Single substitutions in a nanobody directed at a DUF503 protein

The target is a DUF503 domain-containing protein from Anaerolineaceae, possibly a single domain of it.

Target sequence: MVIGILTLHIEIPGCRSLKEKRSQIKPVLTRLHREFNLSTAELDLQDHRSQAVIGAALLTSDRNVAQASLMNVLTYFENHWPDLPVLQHQIELI

Starting nanobody (the binder), numbered sequentially along the chain: EVQLVESGGGVVQPGGSLRLSCVASRIILSYSANAWYRQTPGNQRDWLATINTRGRLYYADSVKGRFTVSRDNAKNTVYLQMNSLRPEDTALYYCRDVLNDYWGQGTLVTVSS

Backbone model:
């Protein structure tokens, strides 16, 4: 049994308020959840006006499936939100 | 102490090109995301481009296709290649180590006919 967690530390350039950040982040979380059928959430930097840490998590029986699925999520994010730089990311398999 | 030093600014005619450099000391740029910003008097700094820890490149729409960010890890230097320059690109240009929130002093670019 494997729990896979993708963490994305992103920037929202030009974002000046927490309200604007939430309006940008909520659609991302909803789309990733729907597209990949996994849990998504904002994990950290909730008080930062122009940066966020978002996460995606899945449960599977296979470490290779978990790794591949989370890499697909990262690639999908980078292709669909090219104006939201991924400053760094982490994949953790538990 | 950590320093980021921008260079390569100057005066150029519209349609011209410049290459900006940002050399870091006492930090390793590739351990962070590095970004370029510019600022005109009385305005906030505008984001232009980012190179992340994996080397992936991101651009603001206003400069996409004209500006290119790159990094030379051996020289601990990040670059901004600016082509097809316009008068509205006139600004003070800053580099930033984004994860550690370090800024350089800026280098002035003037585009005038």
């Amino acid at each position: 049994m494997v729990i896979g967690i993708l963490t994305l530390h992103i920037e929202i350039p030009g974002c000046r308020s927490l309200k604007e950040k939430r309006s940008q982040i909520k659609p991302v979380l909803t789309r990733l959840h729907r597209e990949f059928n996994l849990s998504t959430a904002e994990l950290d930097l909730q008080d930062h006006r122009s940066q966020a840490v978002i996460g995606a998590a899945l449960l599977t029986s296979d470490r290779n499936v978990a790794q591949a699925s989370l890499m697909n999520v990262l690639t999908y994010f980078e292709n669909h939100w090219p104006d939201l730089p991924v400053l760094q990311h982490q994949i953790e398999l538990i | 102490e950590v320093q980021l030093v921008e260079s390569g600014g100057g005066v150029v005619q519209p349609g011209g090109s410049l290459r900006l450099s940002c050399v870091a000391s006492r930090i390793i740029l590739s351990y962070s995301a590095n970004a370029w910003y510019r600022q005109t008097p009385g305005n906030q700094r505008d984001w232009l481009a980012t190179i992340n820890t994996r080397g992936r490149l991101y651009y603001a729409d206003s400069v996409k296709g004209r500006f290119t960010v790159s990094r030379d890890n051996a020289k601990n230097t990040v670059y901004l290649q600016m082509n097809s320059l316009r008068p509205e690109d006139t600004a003070l240009y800053y580099c930033r180590d984004v994860l550690n929130d370090y800024w350089g002093q800026g280098t002035l670019v003037t585009v005038s006919s």

All structures and binding outcomes here are computer predictions, and none has been measured.

For p.Leu99Arg, the model predicts severely impaired binding relative to the starting nanobody, which serves as the working design. Binder Leu99, in CDR3, rests against Leu87 and Gln88 on a target strand. With arginine, the model cannot place the binder reliably, so no new contacts can be described. A long, charged side chain probably suits the nonpolar Leu87 poorly, and leucine is kept.

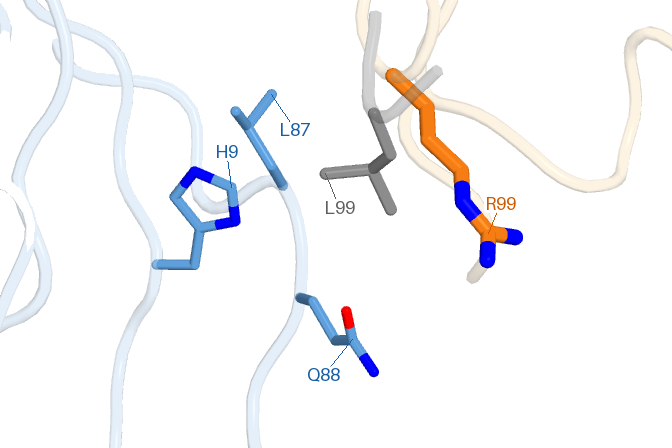
Close-up of p.Leu99Arg with target His9, Leu87 and Gln88, showing the old side chain in gray, the new one in orange and target residues in blue. Only one of the repeated predictions is pictured each time, with dashes for its possible hydrogen bonds; the text follows the consensus of the predictions, so the two can differ.

With p.Asn52Ser, predicted binding drops sharply. Binder Asn52, in CDR2, hydrogen bonds to the backbone of target Val86 and lies against Leu87. The serine variant has no dependable docked structure. Serine can also form hydrogen bonds, but it may be too short to reach that backbone or to cover Leu87.

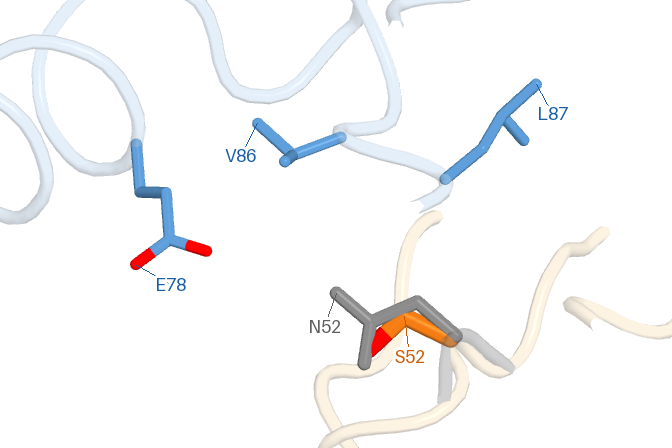
p.Asn52Ser, overlaid on the working design's pose, with target Glu78, Val86 and Leu87.

The substitution p.Thr50Ile likely disfavors complex formation strongly. Binder Thr50, in CDR2, touches Pro85 in a target loop, whereas the position of the isoleucine variant on the target is uncertain. A more hydrophobic residue might seem a good partner for proline, but the extra bulk may not fit, or the threonine hydroxyl may be needed.

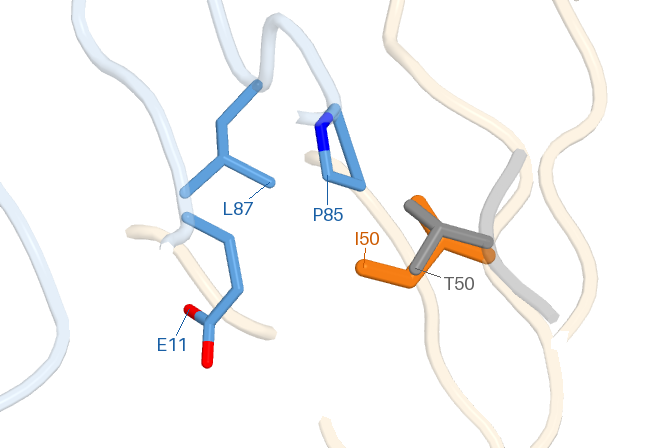
p.Thr50Ile with target Glu11, Pro85 and Leu87.

The p.Leu99His variant is likely a much poorer binder than the working design. Leucine's contacts with target Leu87 and Gln88 give way to an unresolved binding mode. Histidine and arginine differ in shape but are both more polar than leucine, which suggests that this site needs an aliphatic side chain.

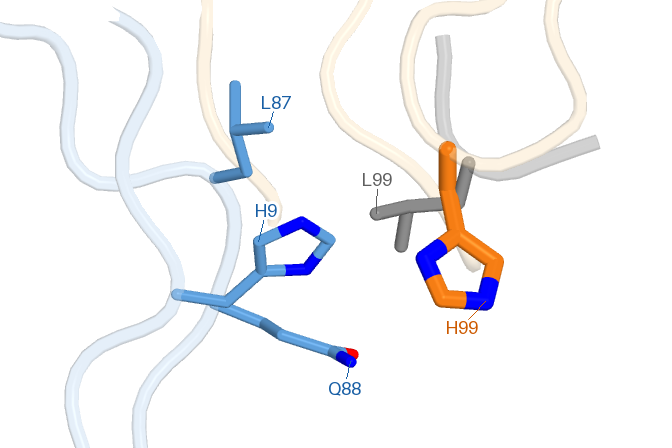
p.Leu99His with target His9, Leu87 and Gln88.

The model's result for p.Tyr58Met is greatly weakened binding. Binder Tyr58, in CDR2, lies against target Pro85 and Val86 and hydrogen bonds to both Glu78 and the Val86 backbone, bridging a helix and a loop. Methionine yields no trustworthy complex, perhaps because it offers neither a flat ring nor a hydroxyl.

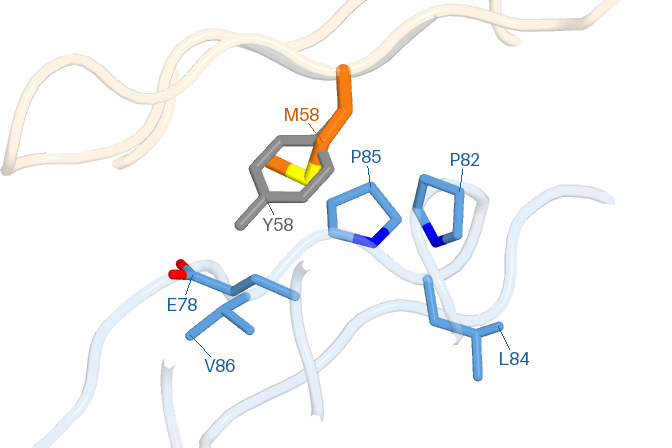
p.Tyr58Met, overlaid on the working design's pose, with target Glu78, Pro85 and Val86.

When p.Tyr58Phe is introduced, computed binding falls steeply. Phenylalanine retains the ring that meets target Pro85 and Val86 and removes only the hydroxyl, yet the binder no longer docks convincingly. The ring alone thus appears insufficient, which points to the hydroxyl's hydrogen bonding as a key contribution.

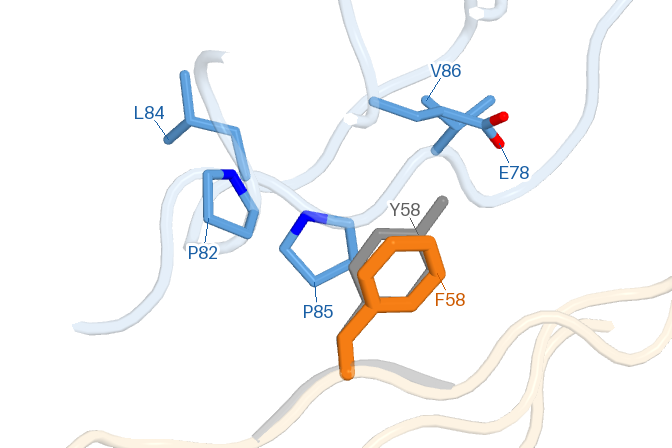
p.Tyr58Phe, overlaid on the working design's pose, with target Glu78, Pro85 and Val86.

Complex formation is likely strongly disfavored by p.Arg56Leu. Binder Arg56, in CDR2, runs along target Glu78, forms a salt bridge with it and hydrogen bonds to its backbone. No reliable arrangement emerges with leucine, which cannot supply either polar interaction and would leave the acidic residue with one partner fewer.

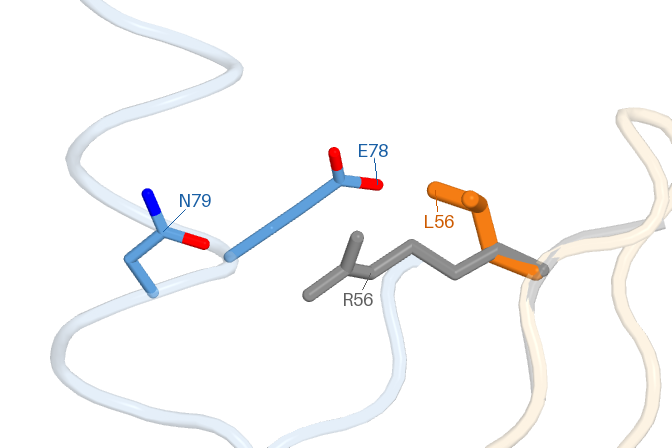
p.Arg56Leu, overlaid on the working design's pose, with target Glu78 and Asn79.

With p.Tyr58Arg, the nanobody is likely a far weaker binder than the working design. Arginine could in principle pair with target Glu78, but the model finds no credible complex. A flexible, charged chain apparently cannot reproduce tyrosine's combination of hydrogen bonding and ring contact with Pro85 and Val86.

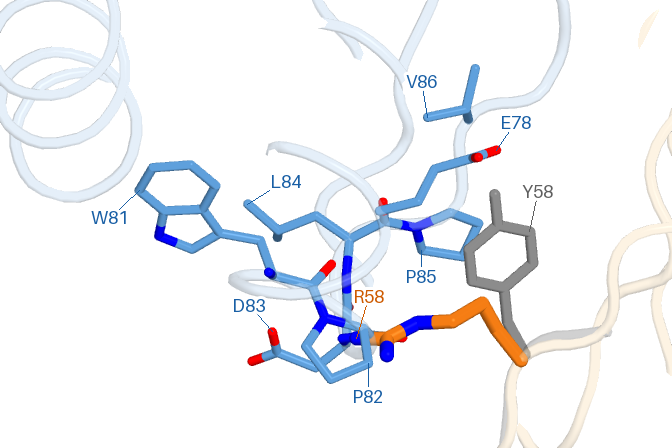
p.Tyr58Arg, overlaid on the working design's pose, with target Glu78, Pro85 and Val86.

For p.Arg54Tyr, the model predicts improved binding. Binder Arg54, in CDR2, forms a salt bridge with target Glu78 and both touches and hydrogen bonds to His89. Tyrosine trades the salt bridge for a hydrogen bond to Glu78, stays against His89 without the hydrogen bond, and adds contact with Val86. An aromatic ring seems to suit this partly nonpolar surface better than a positive charge does. This variant becomes the working design.

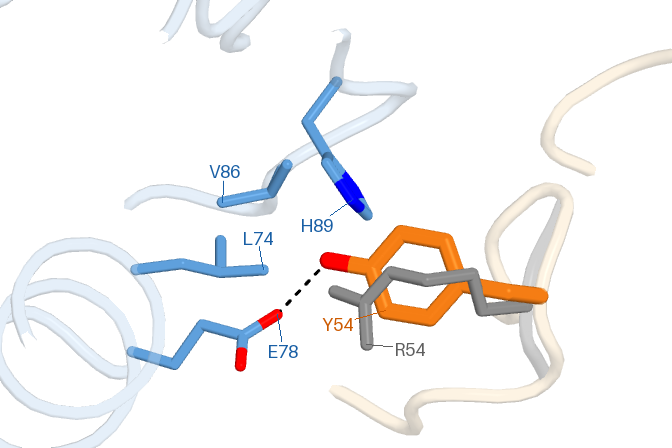
p.Arg54Tyr with target Leu74, Glu78, Val86 and His89.

Adding p.Thr53Gly lowers predicted binding. In the working design, binder Thr53 in CDR2 makes two hydrogen bonds to the backbone of target Leu87, one from its own backbone. Glycine only grazes Leu87. Removing the side chain probably costs one bond directly and loosens the loop enough to lose the other, so threonine stays.

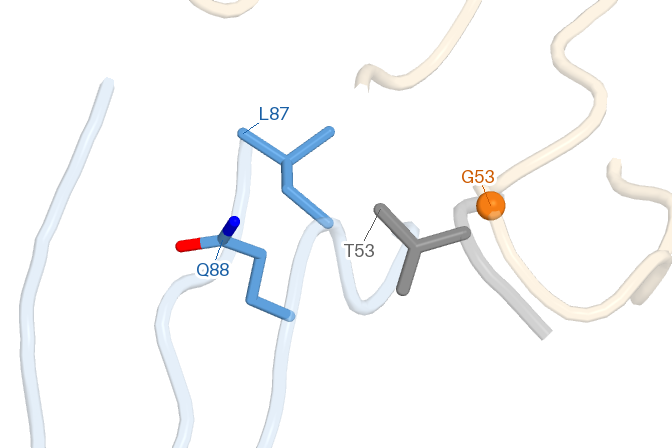
p.Thr53Gly with target Leu87 and Gln88.

The substitution p.Tyr54Phe likely favors complex formation. Phenylalanine remains against target His89 but gives up tyrosine's hydrogen bond to Glu78 and its contact with Val86. Elsewhere, binder Trp47 gains contact with target Asp83 and binder Tyr58 with Glu78, while binder Thr53 and Tyr58 each lose a hydrogen bond to the target backbone. These mixed changes do not clearly explain the gain, although they suggest that position 54 needs no polar link to Glu78. The working design now carries Phe54.

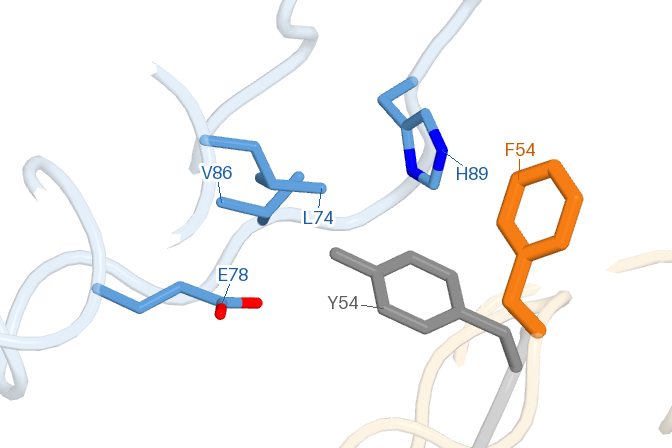
p.Tyr54Phe with target Leu74, Glu78, Val86 and His89.

The p.Arg56Asn variant likely binds much more poorly than the working design. Binder Arg56 now lies against target Leu74 and Glu78 and retains its salt bridge to the latter. With asparagine, the docking is uncertain. Since both a nonpolar and a neutral polar replacement fare badly, arginine's charge and reach are probably what matter.

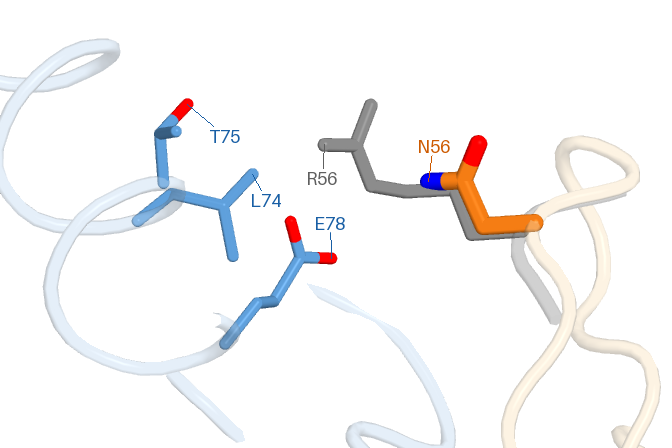
p.Arg56Asn, overlaid on the working design's pose, with target Leu74, Thr75 and Glu78.

The model's result for p.Tyr59Asp is severely impaired binding. Binder Tyr59, in CDR2, only brushes target Pro82, and aspartate makes no persistent contact. Its binder neighbor Tyr58 also stops lying against target Glu78. So little direct contact hardly accounts for the large loss; Tyr59 may instead support the binder structure that positions Tyr58.

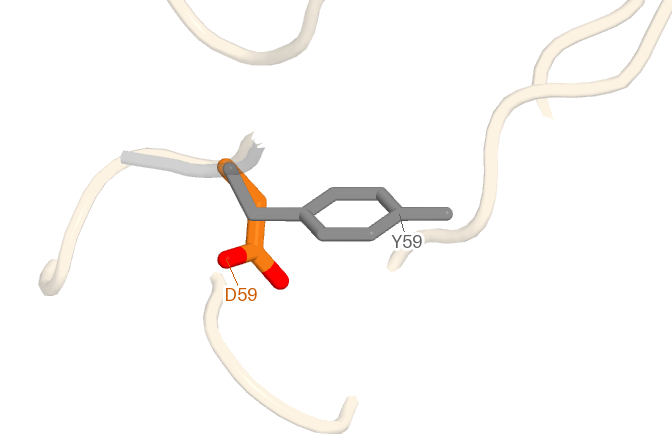
p.Tyr59Asp, with no target residue close enough to be drawn.

With p.Tyr58Gln, computed binding drops sharply. In the working design, binder Tyr58 hydrogen bonds to target Glu78 and lies against Glu78, Pro85 and Val86. The glutamine variant cannot be placed with assurance. Its amide can donate a hydrogen bond, but presumably lacks the reach and broad face of the tyrosine side chain.

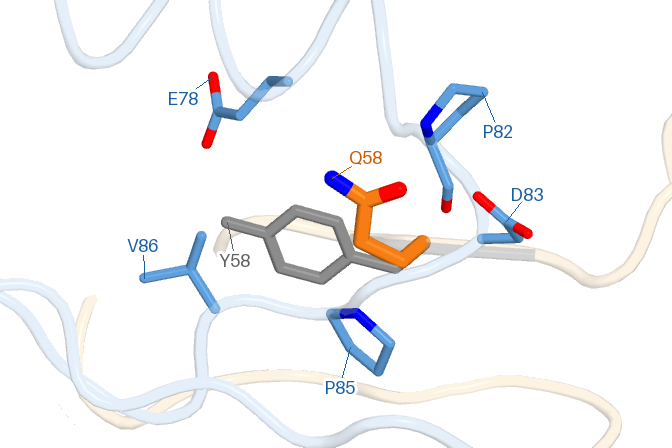
p.Tyr58Gln, overlaid on the working design's pose, with target Glu78, Pro85 and Val86.

Complex formation is likely favored by p.Gly55Asp. Neither glycine nor aspartate at this CDR2 position has a lasting contact with the target, and the only other change noted is the loss of a hydrogen bond between binder Gln44 and target Arg16. The contacts do not explain the improvement, though aspartate might steady the turn between binder Phe54 and Arg56. Asp55 joins Phe54 in the working design.

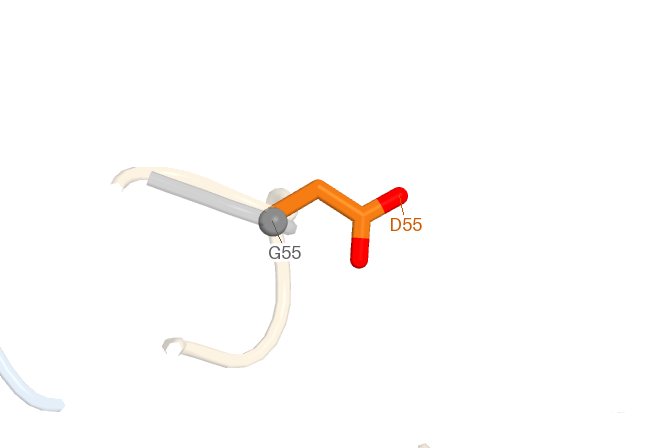
p.Gly55Asp, with no target residue near enough to be shown.

With p.Tyr58Trp, the nanobody is likely a far poorer binder than the working design. Tyrosine's contacts with target Glu78, Pro85 and Val86 are replaced by no well-defined interface. Tryptophan is aromatic and carries a hydrogen bond donor, but its ring is larger and the donor sits elsewhere, so exact geometry seems to matter.

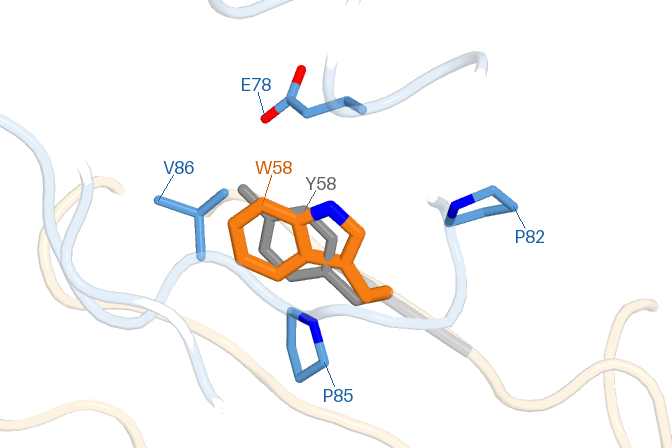
p.Tyr58Trp, overlaid on the working design's pose, with target Glu78, Pro82, Pro85 and Val86.

For p.Arg96Asp, the model predicts greatly weakened binding. Binder Arg96, in CDR3, forms a salt bridge with Glu11 on a target strand. The aspartate variant gives no dependable complex. Reversing the charge removes that pairing and probably sets two acidic groups against each other.

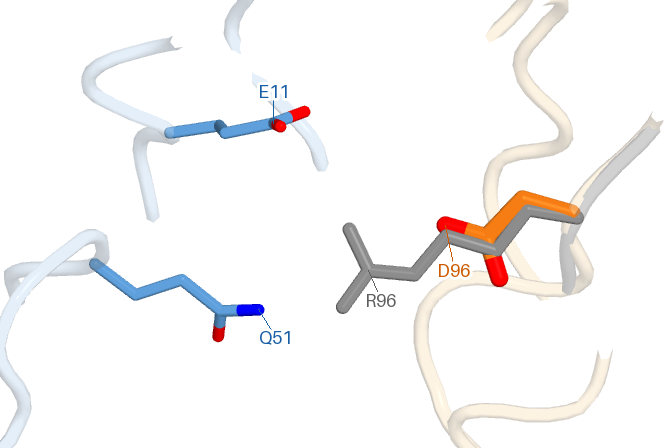
p.Arg96Asp, overlaid on the working design's pose, with target Glu11 and Gln51.

When p.Val98Ser is introduced, predicted binding stays about the same. Like valine, serine at this CDR3 position touches target Leu87, and it adds a hydrogen bond from its backbone to target Gln51. Binder Thr53 and Leu99 gain contact with target Gln88, while binder Tyr37 loses its hydrogen bond to target Glu11. The gains and losses may roughly cancel, and the working design keeps valine.

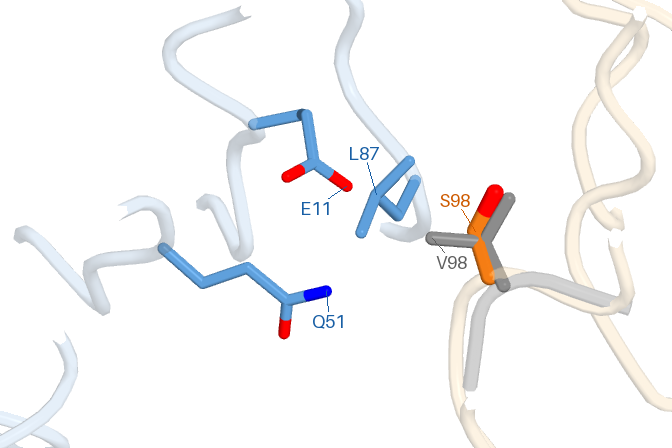
p.Val98Ser with target Glu11, Gln51 and Leu87.

The substitution p.Tyr58Asn likely disfavors complex formation strongly, and the model again gives no reliable placement. Asparagine is probably too short to reach target Glu78 while covering Pro85 and Val86. Together, the replacements at binder position 58 suggest that both the ring and a precisely placed hydroxyl are required.

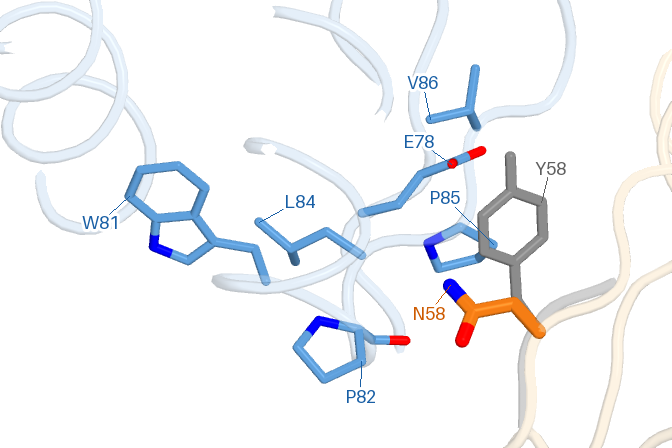
p.Tyr58Asn, overlaid on the working design's pose, with target Glu78, Pro85 and Val86.

The best design overall carries p.Arg54Phe, reached by way of tyrosine, and p.Gly55Asp. It is predicted to bind far better than the starting nanobody, and its interface is modelled with confidence.

Final sequence: EVQLVESGGGVVQPGGSLRLSCVASRIILSYSANAWYRQTPGNQRDWLATINTFDRLYYADSVKGRFTVSRDNAKNTVYLQMNSLRPEDTALYYCRDVLNDYWGQGTLVTVSS

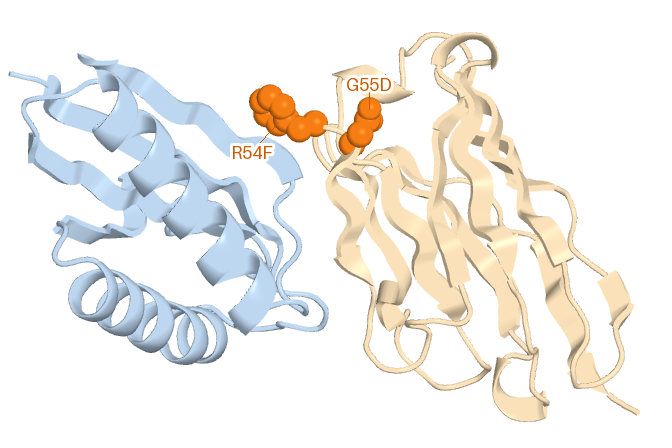
The final complex, with the target in pale blue, the binder in pale orange and side chains that differ from the start as orange spheres.

The predictions favor a binder that covers target Pro85, Val86 and Leu87 closely and gives polar partners to the acidic residues Glu78 and Glu11. Binder Tyr58 is the most thoroughly supported requirement, with its ring against Pro85 and Val86 and its hydroxyl bonded to Glu78. Arginine is favored at binder positions 56 and 96, forming salt bridges to Glu78 and Glu11, respectively. Binder Thr50 suits target Pro85, Asn52 and Thr53 suit the stretch from Val86 to Leu87, and Leu99 provides nonpolar contact with Leu87. Binder Ala33, Tyr37 and Trp47 also meet the target, but their importance is untested.

At binder position 54, the predictions favor an aromatic ring against target His89, with phenylalanine ahead of tyrosine and tyrosine ahead of arginine. They also prefer aspartate to glycine at position 55, for reasons that remain unclear, and accept either valine or serine at 98. They argue against replacing Tyr58 even with another aromatic residue, removing the positive charge at 56 or reversing it at 96, enlarging Thr50, shortening Asn52 or Thr53, placing a polar or charged side chain at 99, and putting aspartate at 59, despite that position's minimal contact with the target.